Shaping a nanobody against a death-on-curing toxin

The target is a type II toxin-antitoxin death-on-curing family toxin from Pontimonas sp., or possibly one domain of it: MTRFLDLEDALRQVKYLGFHVRDLGLLQGCLARPETTLFGEEAYSTLSHKAAALLHSVATSHPLIDGNKRTAWALLVTFLAMNDREVITSADEGLEFVLAVATNTLELDEIAQWLSDRLEVSPLH

The starting binder is a 124-residue nanobody: QVQLQESGGGLEQAGDSLRLSCAASGLTDFPLYMGWFRQAPGKEREFVAYIFDLVDSTYYTNSVKGRFTISRDNAKNTVYLQMNSLKPEDTAVYYCARTVLDLGAEVLVKYRYWGQGTQVTVSS

Modelled complex:
């Protein structure tokens, strides 16, 4: 069963990072996107697609005044950790990826594939 | 710099209970989770339990599920490990660990801090 971030979770992270919400309803919508269903079926069926939807939504819809990319990454890492997964990347590769997501130069399936190629079961186990 | 201070280790009989504490100070990075590892003599360090800071989620290794409970007191920046129904196999040095995301870059890099350890010995 996939574990999801709720609004209170995200607000605690935004506050901790020192950023400010611009549009609360938009932020809530970003957090709900991974759980979207169409005709009784999940629109984002794999963990990687759910993570991609979360990252893309926060990075591109700008729910915060600033820090949207940094917050999108923090929410992504937290979401994956809650689901016993860790994304393995260098700082430079990760930055290039987040910038590509934020500028809409990657399709959702490409975002999900990038993540899928770098997901590991959490080394804590 | 993050500093971790463990306390509460000791010598117990099998079936007894013990509570470990780990107080964290100096945290300036993004807190992800905090928890416990243990290392028995001649064995590799193994995961025991962790608890997230900013979401309501916990994890346990299988051998302690139902016997150990991890919790936190945010006002004291302290994490606890309540260890019930102790077994001789629980004998180990218990290390507190703190995992954070580094705030120095746009893509936050994960790293971990360790405490000095506290000895738990369980006799049969």
């Amino acid at each position: 069963m996939t574990r999801f971030l709720d609004l209170e979770d995200a607000l605690r992270q935004v506050k901790y990072l020192g950023f400010h919400v611009r549009d609360l309803g938009l932020l809530q919508g970003c957090l709900a996107r991974p759980e979207t269903t169409l005709f009784g079926e999940e629109a984002y069926s794999t963990l990687s697609h759910k993570a991609a939807a979360l990252l893309h939504s926060v990075a591109t819809s700008h729910p915060l005044i600033d820090g949207n990319k940094r917050t999108a990454w923090a929410l992504l890492v937290t979401f994956l950790a809650m689901n016993d997964r860790e994304v393995i990347t260098s700082a430079d590769e990760g930055l290039e990826f987040v910038l590509a997501v934020a500028t809409n130069t990657l399709e959702l399936d490409e975002i999900a594939q990038w993540l899928s190629d770098r997901l590991e079961v959490s080394p804590l186990h | 710099q993050v500093q971790l201070q463990e306390s509460g280790g000791g010598l117990e009989q099998a079936g007894d209970s013990l509570r470990l504490s780990c107080a964290a100070s100096g945290l300036t990075d993004f807190p992800l989770y905090m928890g416990w590892f243990r290392q028995a003599p001649g064995k590799e360090r193994e995961f025991v339990a962790y608890i997230f800071d900013l979401v309501d989620s916990t994890y346990y290794t299988n051998s302690v599920k139902g016997r150990f409970t991890i919790s936190r007191d945010n006002a004291k920046n302290t994490v606890y490990l309540q260890m019930n129904s102790l077994k001789p196999e629980d004998t180990a040095v218990y290390y507190c660990a703190r995992t954070v995301l580094d705030l120095g870059a746009e893509v936050l890099v994960k790293y971990r801090y360790w405490g000095q350890g506290t000895q738990v010995t369980v006799s049969s």

The site is largely helical. Binder CDR1 and CDR2 cover the target's D9, Q13 and Y16 and a neighboring patch around T78, A81 and M82. CDR3 lies along the target's W73, V77 and L95, while the framework meets its tail at L124. Residues are numbered sequentially along each chain, not by an antibody scheme. Every structure and outcome here comes from prediction, and none has been measured.

Step 1. The binder's CDR2 takes F52L, V55S and S57A. F52 rests on target A81 and M82, V55 sits against D9, T78 and M82, and S57 hydrogen-bonds to R3. The variant scores far below the starting design, which remains the current lead. No reliable pose emerges. Thinning the greasy cover over target M82 is a plausible cause, though the three replacements cannot be separated.

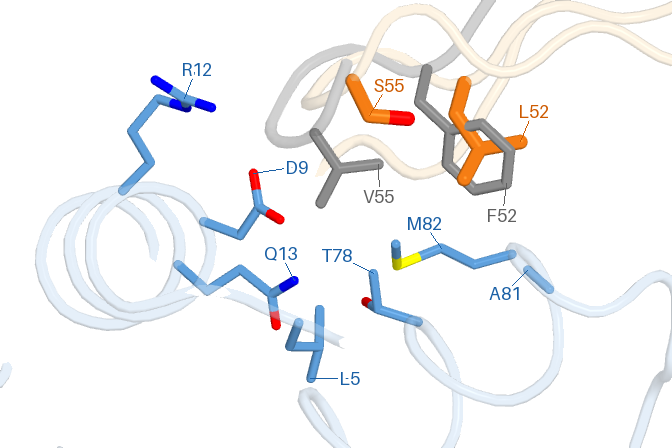
Binder V55S and F52L near target D9, T78, A81 and M82, with old side chains in gray, new ones in orange and target residues in blue. Throughout, dashed lines are the polar contacts of just the one model drawn; the text goes by what most predictions agree on, which may be fewer bonds.

Step 2. Next come binder T58S, L108F and V109E. T58 grazes target R3, L108 lies on W73 and hydrogen-bonds to it through the backbone, and V109 touches A91. The result is far below the current lead, and the model cannot place the binder with confidence. A ring may crowd target W73, or a carboxylate may sit poorly beside nonpolar A91.

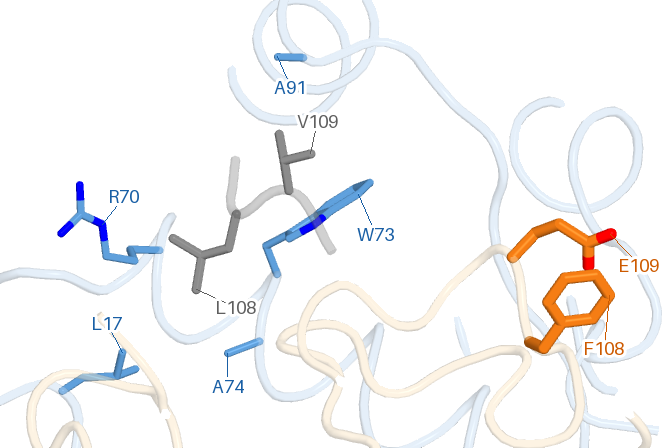
Binder L108F and V109E, laid onto the earlier design's pose, near target R70, W73 and A91.

Step 3. This step combines binder L54F, A105G and K110P. L54 contacts target Q13 and Y16, with a backbone hydrogen bond to R12. A105 brushes R70, and K110 forms a salt bridge with E86. Together they score far below the current lead. The pose shifts: F54 still touches target Q13 and Y16 but loses the bond to R12, G105 just reaches L95, and P110 makes no lasting contact. Binder L32 and Y59 also let go of target T78 and R3, respectively. Proline restricts the backbone and may distort CDR3.

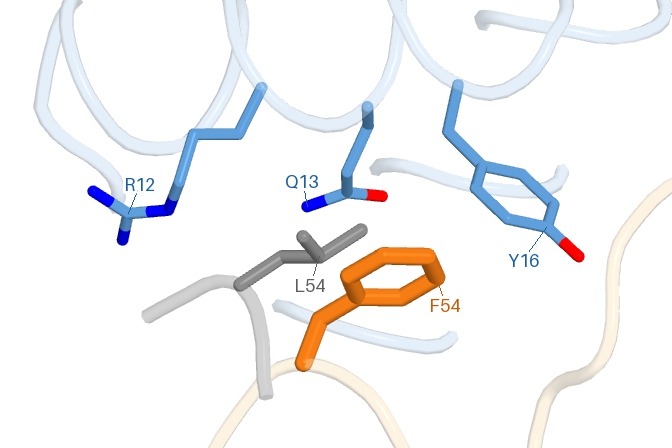
Binder L54F beside target R12, Q13 and Y16.

Step 4. The binder receives L27V, Y50R and A105G. L27 has no consistent target contact, Y50 leans on target L124, and A105 skims R70. This design lands far below the current lead, without a trustworthy pose. One possible reason is that a flexible, charged arginine makes a poor substitute for an aromatic ring against leucine.

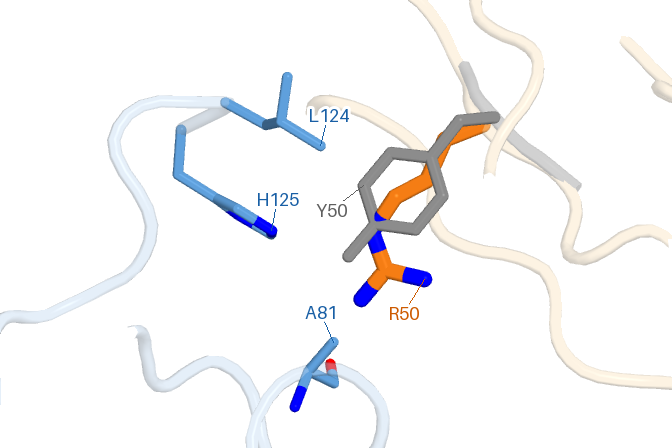
Binder Y50R, laid onto the earlier design's pose, near target A81, L124 and H125.

Step 5. Binder L54F and A105G return, now with S57F. L54 sits by target R12, Q13 and Y16, A105 is barely in reach of R70, and S57 hydrogen-bonds to R3. The variant scores above the current lead and takes its place, carrying all three replacements forward. F54 keeps the backbone bond to target R12 and now also lies against that residue, as well as Q13 and Y16. F57 rests on R3, while G105 has no stable contact. Binder Y59 loses its hold on target R3 and the M82 backbone.

Aromatic faces pair well with arginine side chains, which may explain the gain. This step differs from step 3 only in having S57F instead of K110P, so that earlier drop probably reflects the proline, the absence of F57, or both.

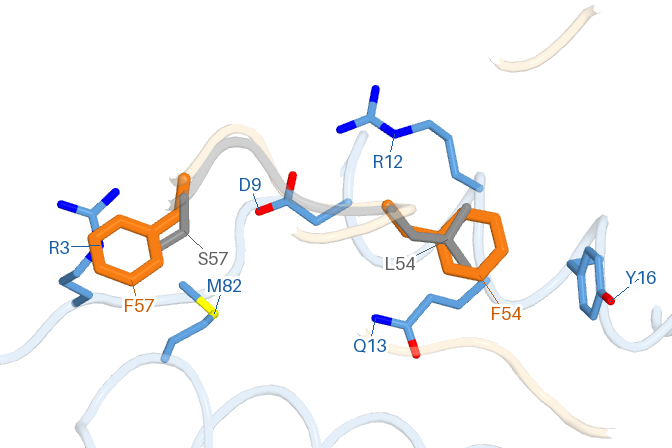
Binder L54F and S57F with target R3, R12, Q13 and Y16.

Step 6. In binder CDR1, the replacements are D29L, P31R and L32N. D29 makes a backbone hydrogen bond to target Y16, P31 lies against the same tyrosine, and L32 touches T78. The score falls far below the current lead's, and no dependable pose is found. Removing proline may loosen the loop, and asparagine offers less to a methyl-rich patch than leucine does.

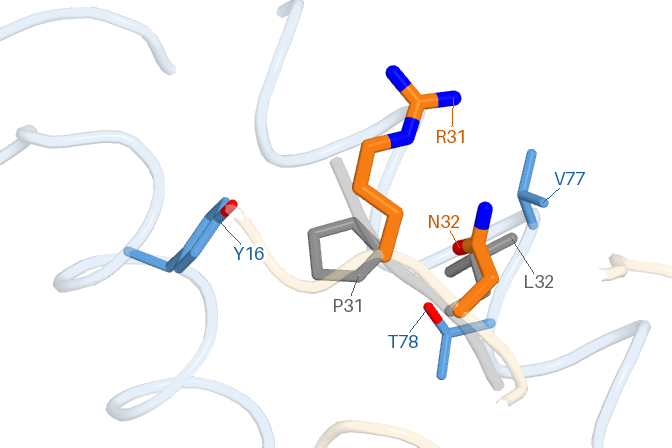
Binder P31R and L32N, laid onto the earlier design's pose, near target Y16, V77 and T78.

Step 7. Binder Y33N, F52N and D56Y arrive together. Y33 and F52 both cover target A81, F52 also meets M82, and D56 only grazes D9. They leave the design far below the current lead, with its placement uncertain. Trading two rings for small amides probably strips nonpolar cover from target A81, although the new tyrosine could also interfere.

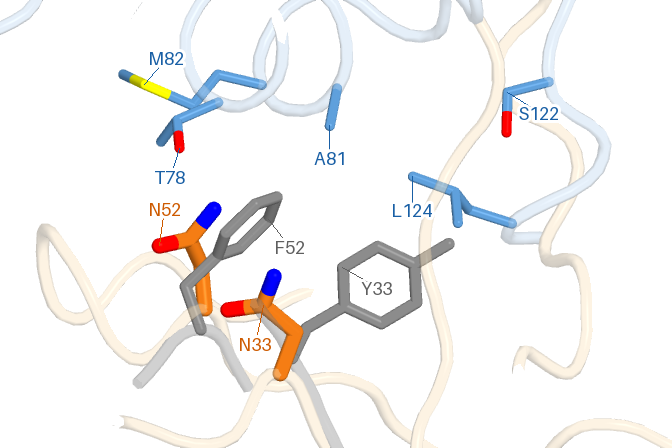
Binder F52N and Y33N, laid onto the earlier design's pose, near target T78, A81 and M82.

Step 8. The binder's CDR3 takes L108G, K110Q and R112Y. In the current lead, L108 and R112 have no persistent target contact, while K110 is salt-bridged to target E86. This combination scores above the current lead, and all three replacements stay. G108 makes a backbone hydrogen bond to target W73, and Q110 still lies on E86. Y112 hydrogen-bonds to E86 and fits against it, P123 and L124. Binder L103 also settles onto target R70.

The salt bridge thus appears dispensable. Tyrosine suits this mixed surface, offering a hydroxyl to the acid and a ring to the tail, and glycine may let the loop approach W73 more closely.

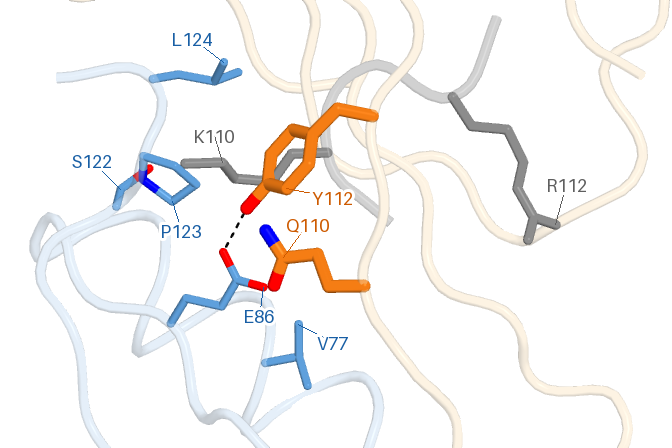
Binder R112Y and K110Q with target V77, E86, P123 and L124.

Step 9. Here the binder gets L32Y, F54L and V55T. L32 now touches target V77, F54 spans R12, Q13 and Y16, and V55 meets D9 and M82. The variant ends up far below the current lead, and no convincing pose appears. Tyrosine may be too large beside target V77, and threonine brings a hydroxyl toward M82. Leucine at 54 is a weaker suspect, since the starting design docks with it.

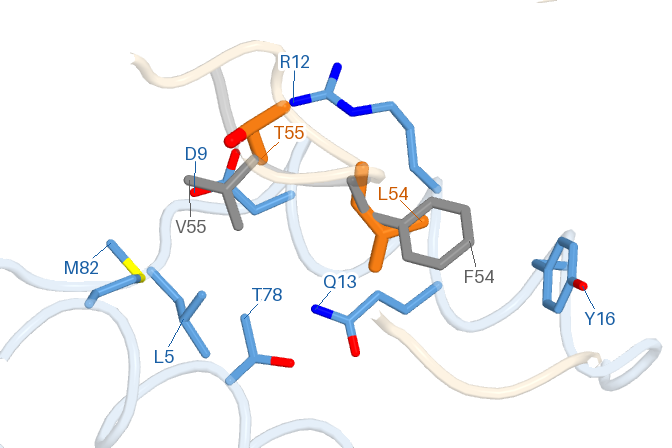
Binder F54L and V55T, laid onto the earlier design's pose, near target D9, R12, Y16 and M82.

Step 10. The replacements are binder P31M, L103E and Y112N. P31 rests on target Y16, L103 on R70, and Y112 bridges E86 and the tail. The design scores far below the current lead. M31 hardly reaches Y16, E103 finds no lasting partner despite the target's arginine, and N112 loses E86 and merely brushes P123 and L124. Binder V109 gains a contact with target A91, but thinner packing at the replaced positions likely outweighs it.

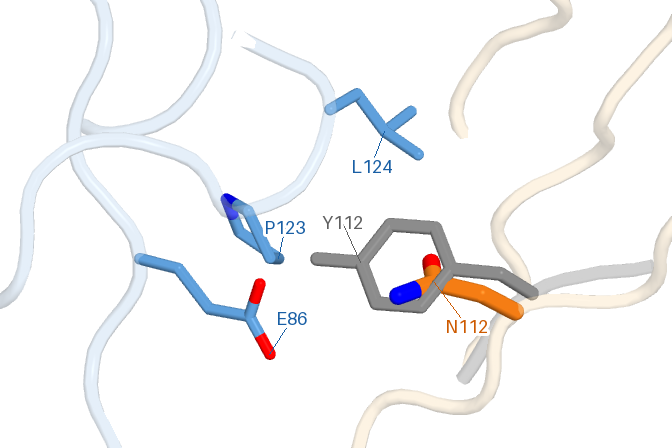
Binder Y112N near target E86, P123 and L124.

Step 11. This round brings binder D29G, L32I and T99R. D29 now only skims target Y16, L32 sits on V77, and T99 barely reaches L124. The outcome is above the current lead, so this design takes over with all three replacements. G29 makes a backbone hydrogen bond to target Y16, and I32 keeps V77. R99 lies across A81 and hydrogen-bonds to S122 and the R85 backbone. Binder L101 gains target W73, while binder Y33 loses a bond to S122.

Arginine's long stem and polar tip seem well matched to a nonpolar patch rimmed by hydrogen-bond acceptors, though the credit belongs to the set.

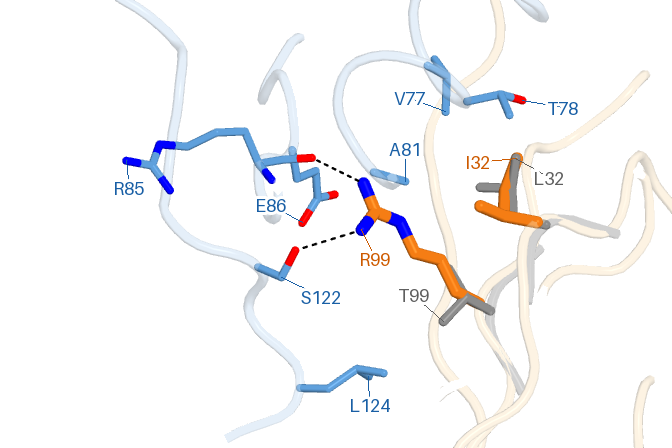
Binder T99R and L32I with target V77, A81, R85 and S122.

Step 12. Binder V55N, V107R and Q110F are tried. V55 touches target D9 and M82, V107 nestles among W73, G94, L95 and V98, and Q110 lies on V77 and E86. Far below the current lead is where this variant scores. N55 keeps only D9, R107 leaves the pocket for A91, and F110 retains the glutamine's partners. Binder R99 trades target A81 and R85 for a salt bridge with E86, and binder Y50 loses its bond to target D84. The likeliest problem is that a long, charged side chain cannot use the valine's small hydrophobic pocket.

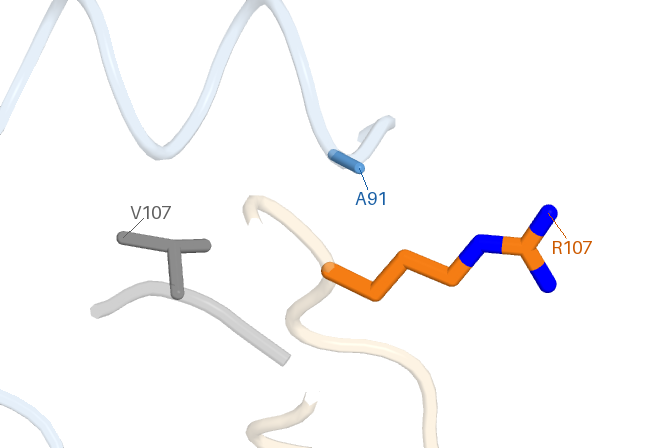
Binder V107R near target A91, with the old binder laid onto the new pose.

Step 13. The binder takes F52V, F54L and V109A. F52 covers target T78, A81 and M82, F54 lies along R12, Q13 and Y16, and V109 touches S90. This set also scores far below the current lead. V52 reaches only A81, L54 keeps the backbone bond to R12 but no longer lies against it, and A109 just grazes A91. Binder R99 again swings to target E86, binder Y50 switches from target D84 to the A81 backbone, and binder Y59 picks up D84. Uncovering target T78 and M82 is a likely cost.

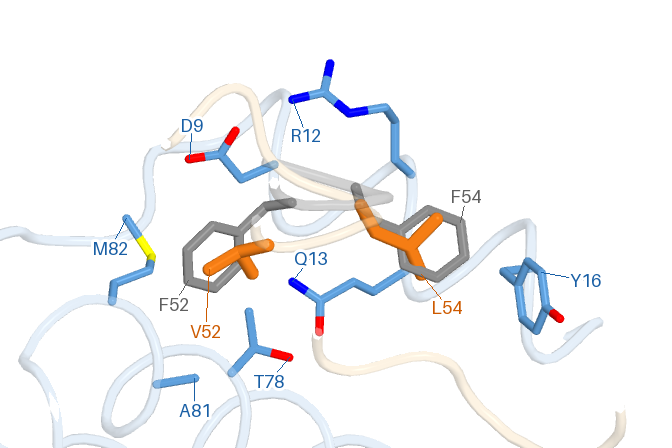
Binder F54L and F52V near target R12, Y16, T78, A81 and M82.

Step 14. Now come binder D56E, L101M and G105N. D56 brushes target D9 and R12, L101 sits on W73, A74 and V77, and G105 makes a backbone hydrogen bond to R70. The variant scores about level with the current lead, which stays. E56 remains peripheral, and M101 covers the same residues as leucine. N105 only grazes target R70 and L95, but binder G104 takes over the backbone bond. Binder V109 loses target S90. Similar chemistry and a flexible loop appear to absorb the changes.

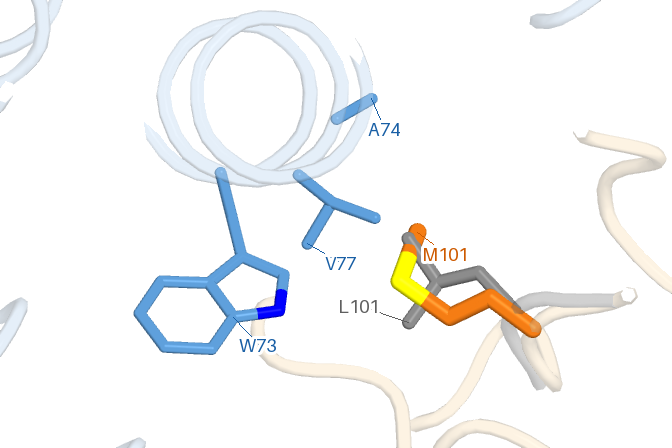
Binder L101M against target W73, A74 and V77.

Step 15. Binder F54L, L101M and Y112Q are combined. F54 contacts target R12, Q13 and Y16, L101 covers W73, A74 and V77, and Y112 holds E86 and L124. The score is roughly even with the current lead's, and the replacements are not kept. L54 retains Q13, Y16 and the backbone bond to R12, M101 matches leucine's contacts, and Q112 barely reaches P123. Binder R99 gives up its earlier partners for a salt bridge with target E86, and binder D56 gains a backbone bond to target D9. These may compensate, but the contacts do not clearly explain the tie. The result does suggest that F54L alone does not account for steps 9 and 13.

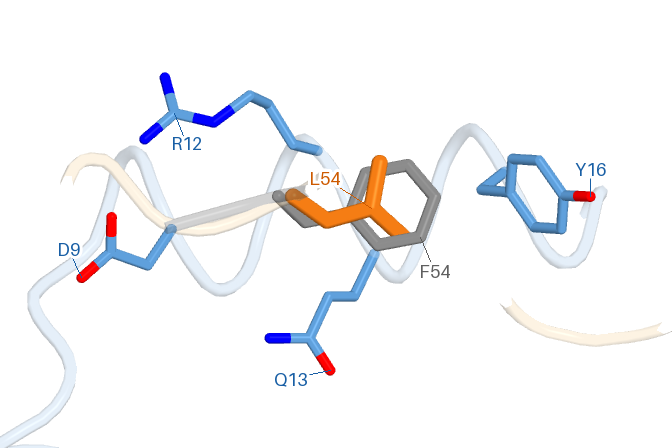
Binder F54L beside target D9, R12, Q13 and Y16.

The best design overall comes from step 11 and also carries the replacements from steps 5 and 8. It scores far above the start, with a confidently predicted interface: QVQLQESGGGLEQAGDSLRLSCAASGLTGFPIYMGWFRQAPGKEREFVAYIFDFVDFTYYTNSVKGRFTISRDNAKNTVYLQMNSLKPEDTAVYYCARRVLDLGGEVGVQYYYWGQGTQVTVSS

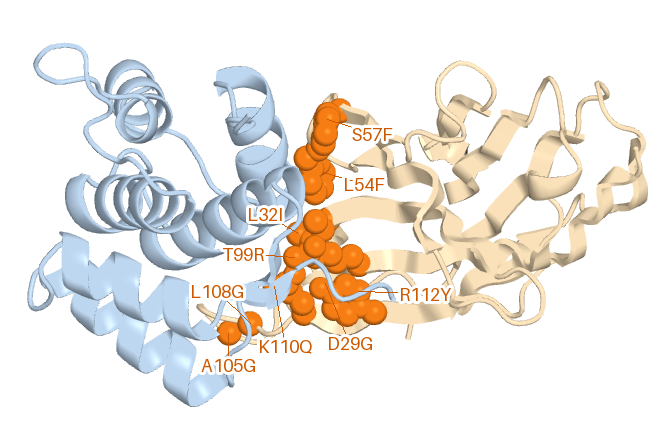
The final complex, with the target in pale blue, the binder in pale orange and side chains that differ from the start as orange spheres.

For this target, the predictions favor nonpolar cover over the helices. That means an aromatic ring at binder 52 over target T78, A81 and M82, valine at 55 beside M82, and valine at 107 in the pocket by W73. Leucine or isoleucine at binder 32 and leucine or methionine at 101 suit target V77. Binder F30 and P31, with phenylalanine or leucine at 54, cover the stretch around target Y16, and binder F57 meets target R3.

Around that core, the best model uses binder glycines at 29, 105 and 108 for backbone hydrogen bonds. Binder R99, Q110 and Y112 engage the target's strand and tail, and binder Y50 bonds to target D84. The ring at 112 is useful in that model but apparently not essential.

Because replacements always came in groups, the cautions are inferences. The predictions disfavor smaller side chains at binder 52, polar ones at 55, arginine at 50 or 107, and proline at 110. They also give little reason to chase salt bridges at the expense of close nonpolar packing.